# Substitutions in a nanobody designed against CheW

The target is the chemotaxis protein CheW from *Xanthomonas perforans*.

Target sequence: LDVMPGDADVAAQYLTFQLDGETFATSILGIREIIQYRAPTPVPSMPDCVRGVINLRGAVVPVVDLQSRLGRADSTIGKRSCIVIVASEQAQGTQVIGVLVDAVNAVIEQAEQDIEAA

Starting nanobody, numbered sequentially along the chain: QVQLQESGGGLVQAGGSLRLTCALSERNSLILALGWFRQPPGKEREFVASLEVYSGDTHYTDSVKGRFTISRDNAENTLYLQMNSLKTEDTAVYYCAAGYLATGRRPSDYNYWGQGTQVTVSS

Predicted complex (target, then binder):
């Protein structure tokens, strides 16, 4: 996994997670926190992949069903379901969103890129 | 670096209870698992219990199921092990651990360790 070409000085860290039995990875750089699933409040005017909103310490945070966003069936909520809180860069500034995933599995490091500088 | 410090160990009669506490030095949102291990006299460190941080899911080794409860206080960044109905075979040094693998059950699955607290159960 290559995060940034030419960034050989820093070991990159990735969060691995599950969607419908498949493992995905994303850089931790945009992750603000991870929380246990809480049922979002539906908002009728939002895109289909948006399950609704949650109140996160007073802020209204939309919750995107990532499986649905990728064109798949809606996620089934289970006891390992989590919401990953991420910063999303938008034209109007930074937006914080929640990303619904079936589980978070591991944090891994991609250190092999640091060795190539020699 | 996350530092962990156990407390609450001691000497207790069989059938008694103890509550172990593990203070974590900092919040690290990337810690996915918290666990308790123990090292009985003359034996290797063995798994006792784990908690998957963001799901709340717990797992216990068979010999402690129904007697031990792992829990945490997120506000105080503290992990607990409530040990009830203690038996002499529960005598061990108990360690808390934190790791990057959500379902870790082996010592090698954990990245940070406390120094241990002695639990001695007398007959």
């Amino acid at each position: 996994l290559d995060v940034m070409p030419g960034d050989a000085d820093v070991a990159a860290q990735y969060l691995t997670f599950q969607l419908d039995g498949e493992t995905f990875a994303t850089s931790i750089l945009g992750i603000r926190e991870i929380i246990q699933y809480r049922a979002p409040t539906p908002v009728p005017s939002m895109p289909d992949c948006v399950r609704g909103v949650i109140n996160l310490r007073g802020a209204v945070v939309p919750v995107v069903d990532l499986q649905s966003r990728l064109g798949r069936a809606d996620s089934t909520i289970g006891k390992r379901s989590c919401i990953v809180i991420v910063a999303s860069e938008q034209a109007q500034g930074t937006q914080v969103i929640g990303v619904l995933v079936d589980a978070v599995n591991a944090v891994i490091e991609q250190a092999e890129q640091d060795i190539e500088a020699a | 670096q996350v530092q962990l410090q156990e407390s609450g160990g001691g000497l207790v009669q069989a059938g008694g209870s103890l509550r172990l506490t593990c203070a974590l030095s900092e919040r690290n949102s990337l810690i996915l698992a918290l666990g308790w291990f123990r090292q009985p006299p003359g034996k290797e460190r063995e798994f006792v219990a784990s908690l998957e941080v963001y799901s709340g899911d717990t797992h216990y080794t068979d010999s402690v199921k129904g007697r031990f409860t792992i829990s945490r206080d997120n506000a105080e960044n503290t992990l607990y092990l409530q040990m009830n109905s203690l038996k002499t075979e529960d005598t061990a040094v108990y360690y808390c651990a934190a790791g990057y693998l959500a379902t870790g059950r082996r010592p090698s699955d954990y990245n940070y360790w406390g120094q241990g607290t002695q639990v001695t159960v007398s007959s």

All structures and binding outcomes described here are computed predictions, not measurements.

## 1. Y54V+Y100L

The binder's Tyr54, in CDR2, rests against target Ile34 and Ile35. Its Tyr100, in CDR3, lies against target Val107, and their backbones share a hydrogen bond. For Y54V+Y100L, predicted binding is far lower.

The variant has no reliable docked position. Smaller aliphatic side chains may cover these hydrophobic strand residues poorly, though either substitution could be responsible. The starting design remains the parent.

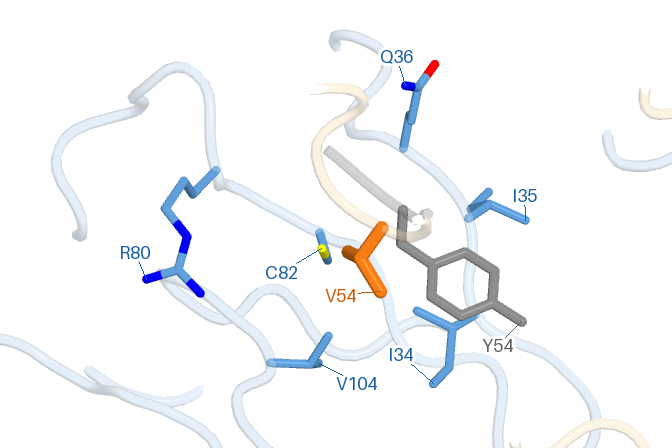
Y54V overlaid on the parent's pose near target Ile34 and Ile35, with the old side chain gray, the new one orange and target residues blue. In every panel, a dashed line is a polar contact in that particular model; the text follows the consensus of the predictions, so the two can differ.

## 2. G56D

Gly56, in the binder's CDR2, only grazes target Gln36. Our model estimates that G56D boosts binding.

Asp56 forms a hydrogen bond with Gln36. A carboxylate is a good partner for a glutamine amide, and this bond, which glycine has no side chain to make, probably explains the gain. The variant becomes the parent.

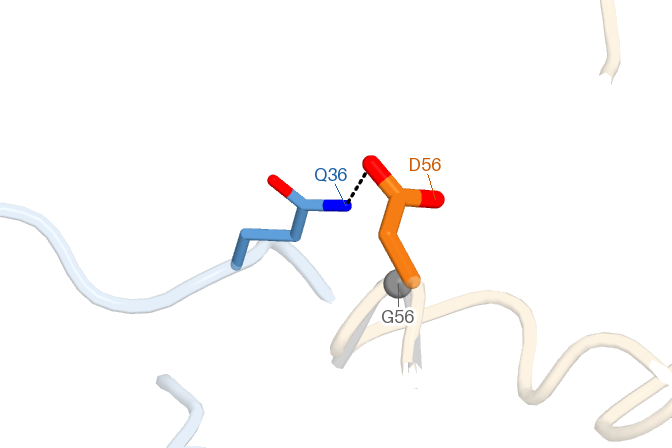
G56D beside target Gln36.

## 3. S55R

The neighboring binder residue, Ser55, sits against target Arg80. Consider S55R, which tends to worsen predicted binding.

Arg55 hydrogen-bonds to the backbone of target Lys79, but brings a positive charge close to Arg80. Binder Leu30 gains contact with Ile34, while binder Leu32, Glu52 and Tyr54 lose their packing with Val104, Arg80 and Ile35, respectively. Repulsion and crowding probably outweigh the new bond, and Ser55 stays.

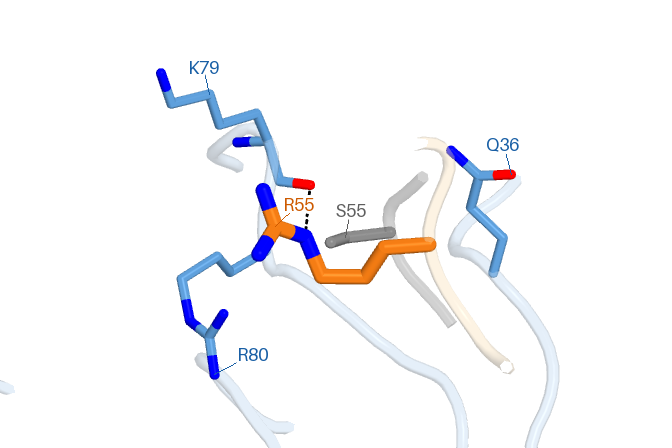
S55R with target Gln36, Lys79 and Arg80.

## 4. D57P+P107V

Binder Asp57, in CDR2, forms a salt bridge with target Lys79, while binder Pro107, in CDR3, has no lasting contact with the target. The binder is changed by D57P+P107V, and what follows is an enhancement of predicted binding.

Pro57 gives up the salt bridge but nestles against Lys79 and Arg80, and binder Asp56 gains a hydrogen bond between its backbone and that of Lys79. Tyr54 loses touch with target Ile35. Proline may hold CDR2 in a shape that suits the target's loop. The binder's new Val107 also stays clear of the target, though an indirect contribution is possible. Both substitutions carry forward.

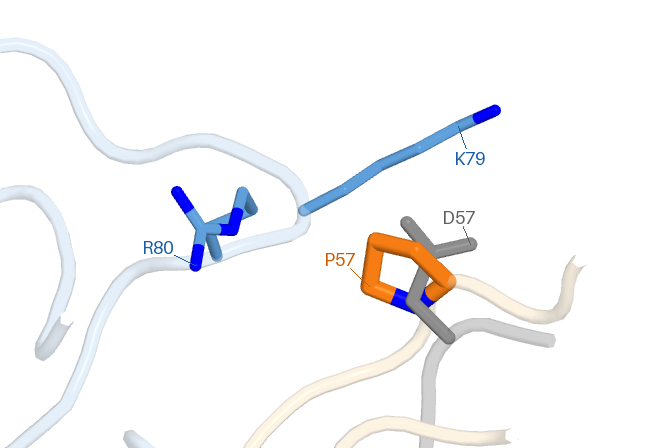
D57P beside target Lys79 and Arg80.

## 5. E52D+Y54F

In CDR2, binder Glu52 lies along target Arg80 and forms a salt bridge with it, and Tyr54 touches target Ile34. If E52D+Y54F is introduced, binding is expected to weaken sharply.

The model cannot place this variant with confidence, although both changes are conservative. Aspartate may be too short to reach Arg80, or the tyrosine hydroxyl may matter in a way the contacts do not reveal. The parent stands.

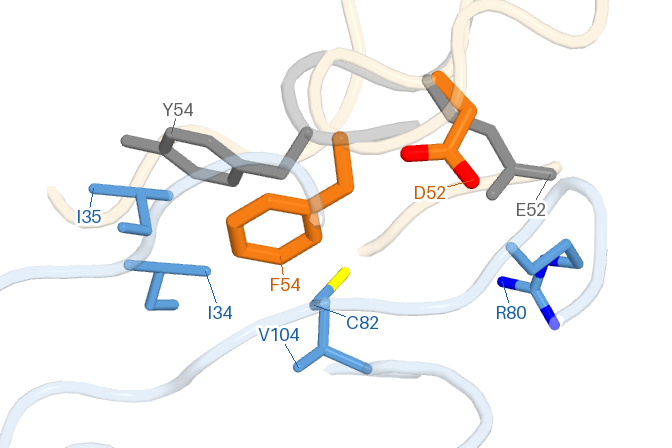
E52D+Y54F overlaid on the parent's pose near target Ile34, Ile35 and Arg80.

## 6. S55T

Binder Ser55 touches target Arg80, and threonine adds just a methyl group to it. For S55T, computed binding is much lower.

Thr55 still meets Arg80, but its neighbors suffer. Glu52 loses its packing against Arg80, Asp56 its backbone bond to Lys79, and Pro57 its contact with Lys79. A branch so near the backbone seems to disturb the fit of CDR2. Serine is retained.

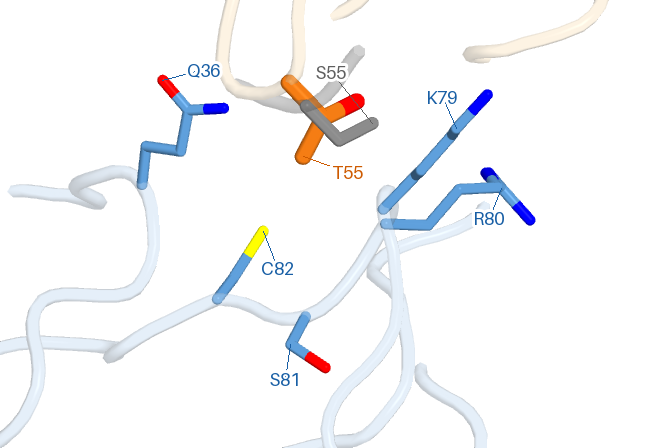
S55T with target Gln36 and the stretch from Lys79 to Cys82.

## 7. Y54H+Y100N

The binder's Tyr54 contacts target Ile34, and its Tyr100 contacts target Val107 and bonds to its backbone. Our model estimates that Y54H+Y100N diminishes binding.

His54 keeps the Ile34 contact and adds a hydrogen bond to that residue's backbone. Asn100 preserves both interactions with Val107. The pose therefore survives without either tyrosine, but smaller, more polar side chains probably bury less hydrophobic surface. Neither substitution is kept.

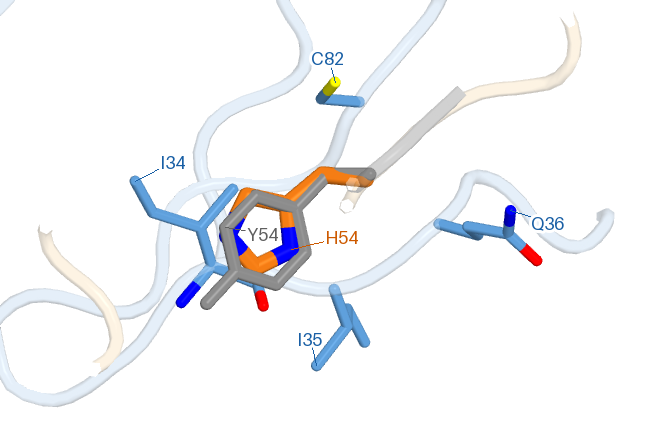
Y54H beside target Ile34, Ile35 and Gln36.

## 8. E52V+Y100E

Binder Glu52 supplies the salt bridge to target Arg80, and Tyr100 pairs with the target strand at Val107. Consider E52V+Y100E, which tends to worsen predicted binding severely.

No dependable complex emerges. Valine cannot form the salt bridge, and glutamate would place a charge against a hydrophobic side chain. Either could account for the loss, and the parent is unchanged.

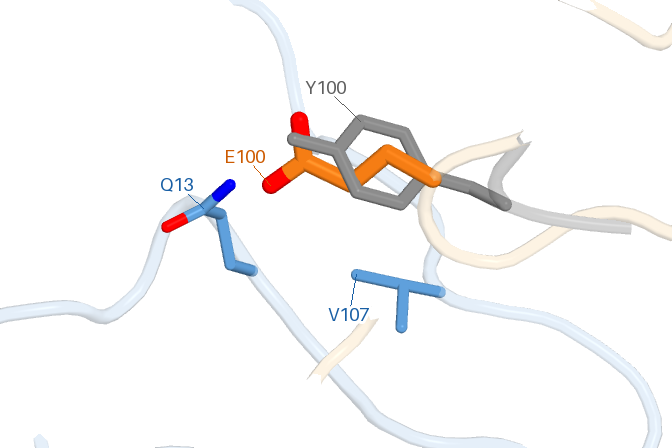
Y100E overlaid on the parent's pose near target Gln13 and Val107.

## 9. E52Y

Here the binder's Glu52, the charge partner of target Arg80, is replaced on its own. The substitution is E52Y, and what follows is a major impairment of predicted binding.

The model finds no convincing pose. An aromatic ring can stack against arginine, but here it appears to be no substitute for the carboxylate. Together with the aspartate and valine variants, this suggests that both the charge and the reach of glutamate matter. Glu52 stays.

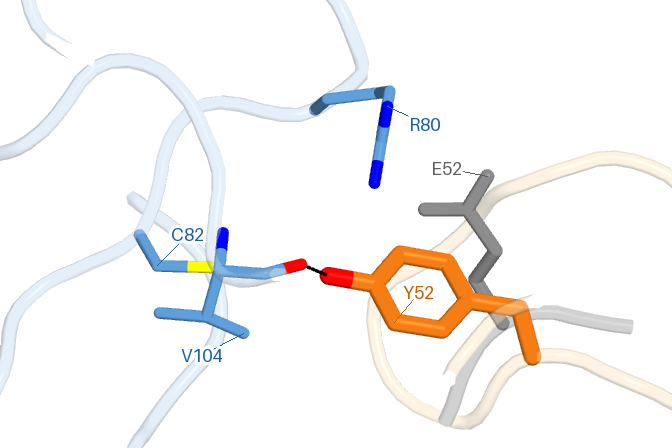
E52Y overlaid on the parent's pose near target Arg80, Cys82 and Val104.

## 10. L30Y+S55G

Binder Leu30, in CDR1, touches target Ile34 and Val107, while Ser55 leans on target Arg80. If L30Y+S55G is introduced, binding is predicted to weaken.

Tyr30 keeps Val107, trades Ile34 for Ile28 and hydrogen-bonds to the backbone of target Ile31. Binder Tyr54 regains Ile35. Gly55, however, leaves Arg80 and only brushes Gln36 and Lys79. Lost packing and a floppier CDR2 may outweigh the gains, though Tyr30 could also be the cause. The parent is retained.

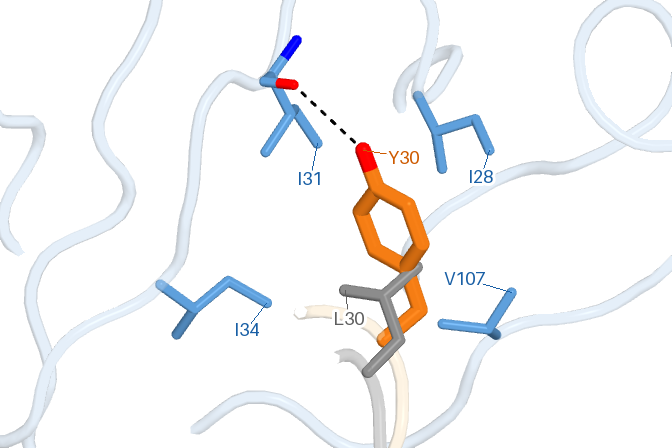
L30Y among target Ile28, Ile31, Ile34 and Val107.

## 11. S55K+Y100I

Binder Ser55 adjoins target Arg80, and Tyr100 covers target Val107. For S55K+Y100I, modelled binding is far lower.

The variant does not settle into a credible pose. Lysine, like arginine before it, would bring bulk and positive charge toward Arg80, and branched isoleucine may fit poorly in place of a flat ring. Their effects cannot be separated, and both are dropped.

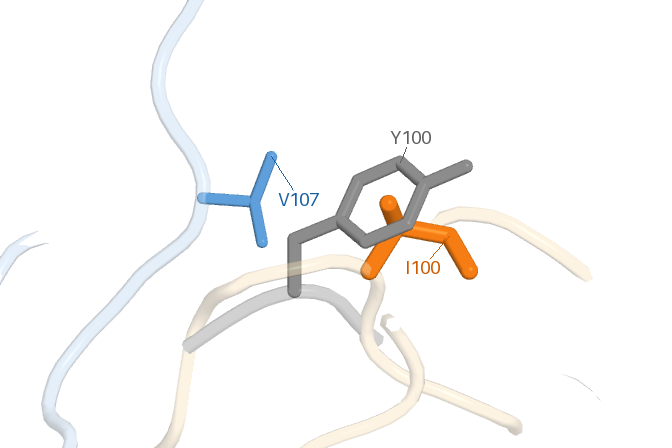
Y100I overlaid on the parent's pose beside target Val107.

## 12. D56F

Binder Asp56 hydrogen-bonds to target Gln36 and, through its backbone, to the backbone of Lys79. Our model estimates that D56F greatly diminishes binding.

Phe56 lies against Gln36, but both bonds disappear, and a new contact between binder Leu32 and target Asn105 does not compensate. Since aspartate also outperforms glycine here, the site appears to reward polar pairing more than bulk. Asp56 stays.

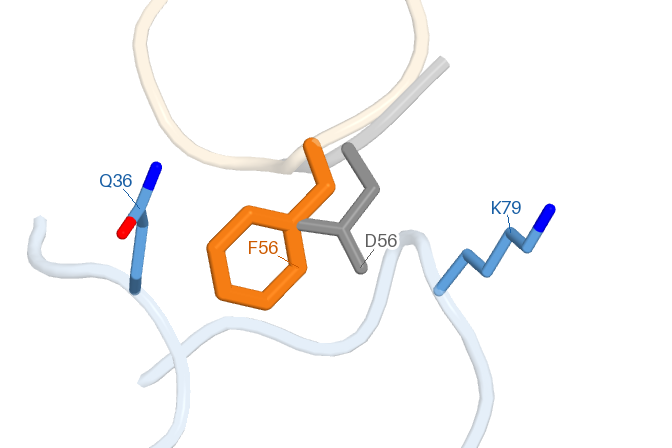
D56F with target Gln36 and Lys79.

## 13. L32G+Y100W

The binder's Leu32, in CDR1, sits against target Ala106 and Val107, and its Tyr100 meets the same valine. Consider L32G+Y100W, which tends to worsen predicted binding drastically.

The docking becomes uncertain. Glycine removes a hydrophobic side chain from the target strand and may loosen CDR1, while tryptophan may be too large for its site. The pairing leaves open whether tryptophan alone would be tolerated. The parent stands.

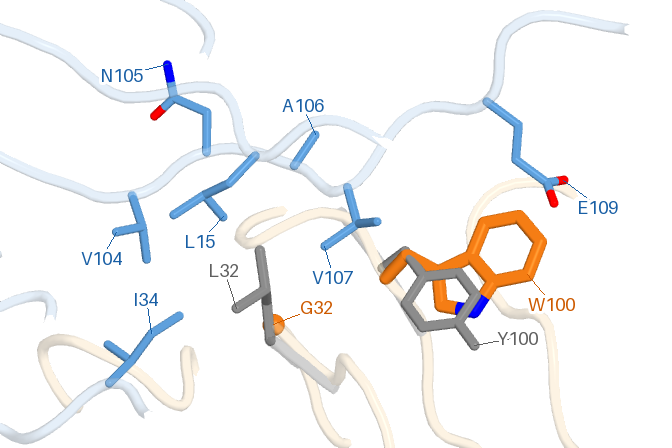
L32G+Y100W overlaid on the parent's pose near target Val104, Asn105, Ala106 and Val107.

## 14. S29W+T103Q

Binder Ser29, in CDR1, makes no persistent target contact, and Thr103, in CDR3, only just reaches target Arg80. The binder is changed by S29W+T103Q, and the predicted result is enhanced binding.

Trp29 spreads across target Ile28, Ile31, Glu33 and Ile34. The longer Gln103 rests against Arg80, and binder Tyr54 recovers its contact with Ile35. The broad indole ring covering a largely hydrophobic patch is a plausible source of the gain, but glutamine may contribute too. This variant becomes the parent.

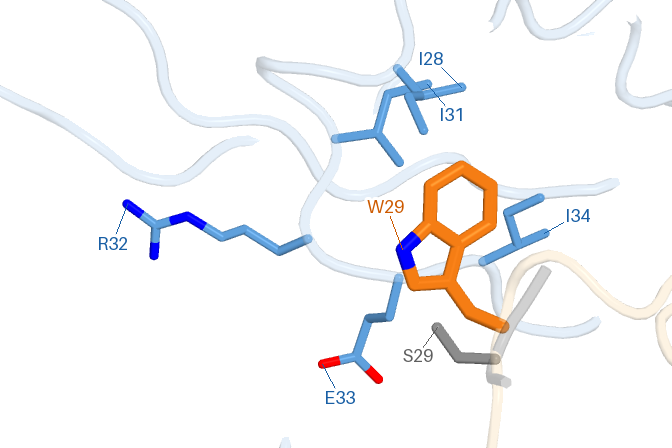
S29W beside target Ile28 and the strand from Ile31 to Ile34.

## 15. W29F+L32G

Binder Trp29 covers the patch around target Ile31 and Ile34, and Leu32 now touches target Val104, Ala106 and Val107. If W29F+L32G is introduced, binding is expected to weaken greatly.

No trustworthy pose is found. Earlier parents dock with just a serine at position 29, so the smaller ring is the less likely cause. Suspicion falls on L32G, which also appears in variant 13, though never alone. Neither change carries forward.

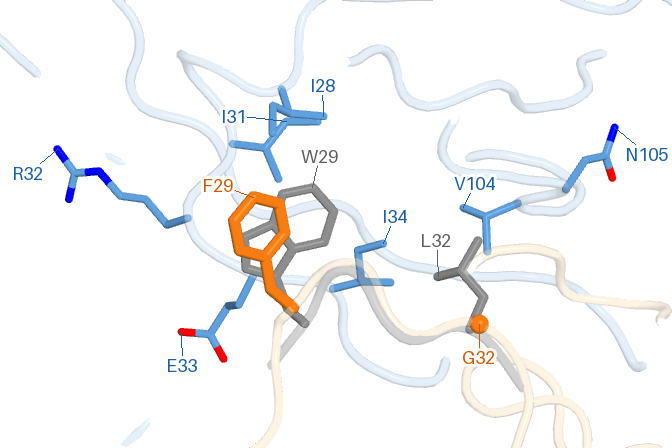
W29F+L32G overlaid on the parent's pose near target Ile28, Ile31, Ile34 and Val104.

## 16. L32T+A102M

Binder Leu32 contacts target Val104, Ala106 and Val107. Nearby, Ala102 of CDR3 fits against target Asn105, with a hydrogen bond joining their backbones. For L32T+A102M, predicted binding is much lower.

The model cannot dock the variant reliably. Threonine is shorter and more polar than leucine, and methionine may crowd a place where the two backbones approach closely. Either could disrupt the fit, and the parent is kept.

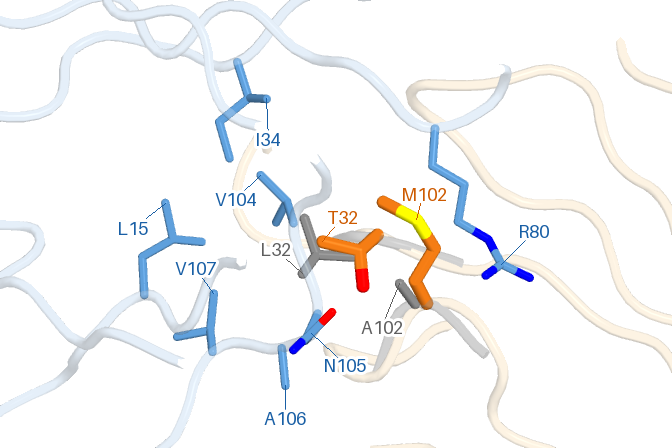
L32T+A102M overlaid on the parent's pose near target Val104, Asn105, Ala106 and Val107.

## 17. P57I+Q103K

Binder Pro57 touches target Lys79 and Arg80, and Gln103 also touches Arg80. Our model estimates that P57I+Q103K diminishes binding substantially.

Ile57 keeps proline's contacts, but Lys103 puts a positive charge near Arg80. Binder Glu52 loses its packing with Arg80 and Asp56 its backbone bond to Lys79, while Tyr54 gains target Val104. Charge repulsion and a less rigid CDR2 are both plausible causes. The parent stands.

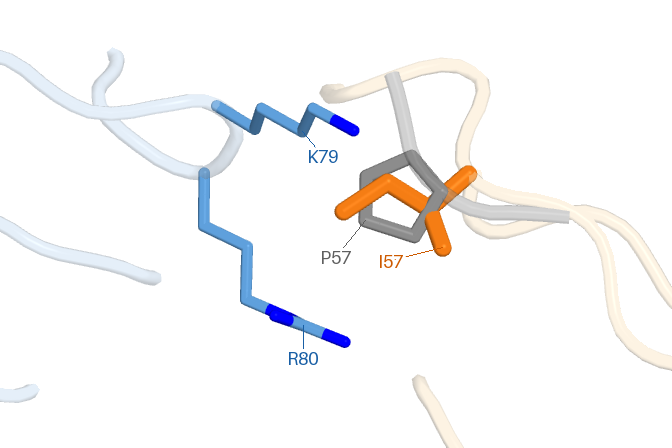
P57I beside target Lys79 and Arg80.

## 18. L32E+Y100E

Binder Leu32 and Tyr100 both lie against the target strand that carries Val107. Consider L32E+Y100E, which tends to worsen predicted binding by a wide margin.

The variant has no well-defined position on the target. Burying carboxylates against valine and alanine would strip them of water without offering a charge partner, and they may also repel each other. Both substitutions are discarded.

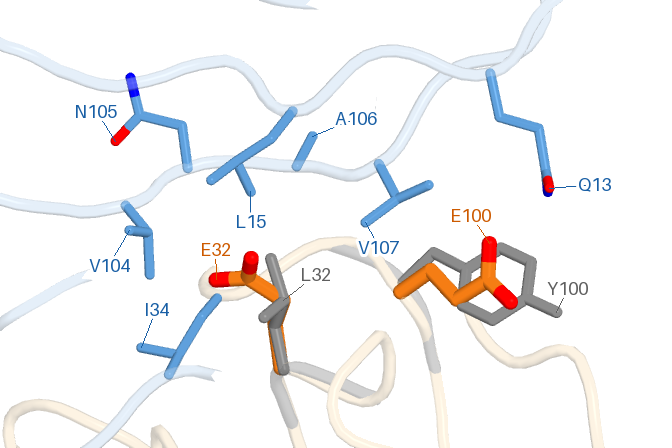
L32E+Y100E overlaid on the parent's pose near target Val104, Ala106 and Val107.

## The final design and what CheW favors

The best design is variant 14, which carries S29W+G56D+D57P+T103Q+P107V. Its interface is modelled with confidence, and its predicted binding is far better than that of the starting nanobody.

Final sequence: QVQLQESGGGLVQAGGSLRLTCALSERNWLILALGWFRQPPGKEREFVASLEVYSDPTHYTDSVKGRFTISRDNAENTLYLQMNSLKTEDTAVYYCAAGYLAQGRRVSDYNYWGQGTQVTVSS

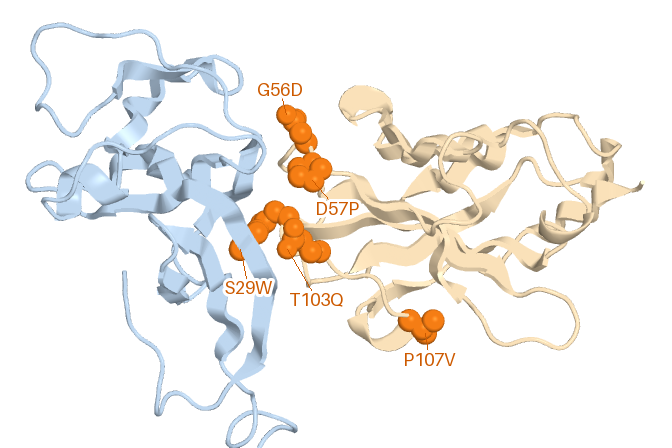
The final complex, with the target pale blue, the binder pale orange and the side chains that differ from the start shown as orange spheres.

The predictions favor hydrophobic cover for the target's nonpolar surface. Binder Trp29 and Tyr54 supply aromatic rings around target Ile28, Ile31, Ile34 and Ile35, while Leu30 reaches Ile28 and Val107, and Leu32 meets Val104, Ala106 and Val107. Binder Tyr100 and the small Ala102 lie close enough to bond with the backbone at target Val107 and Asn105. These positions change only in paired substitutions, so their individual preferences remain tentative.

Around target Gln36, Lys79 and Arg80, the predictions favor polar partners and a closely fitting CDR2. Single substitutions support glutamate at binder position 52 for the salt bridge, a small, unbranched serine at 55, and aspartate at 56 for hydrogen bonding. Pro57 and the neutral Gln103 complete the packing against this target loop.

The changes to avoid, on these predictions, are positive charge near target Arg80, added bulk at binder position 55, a hydrophobic ring at 56, loss of Glu52, and smaller or charged replacements for the side chains that cover the hydrophobic strands.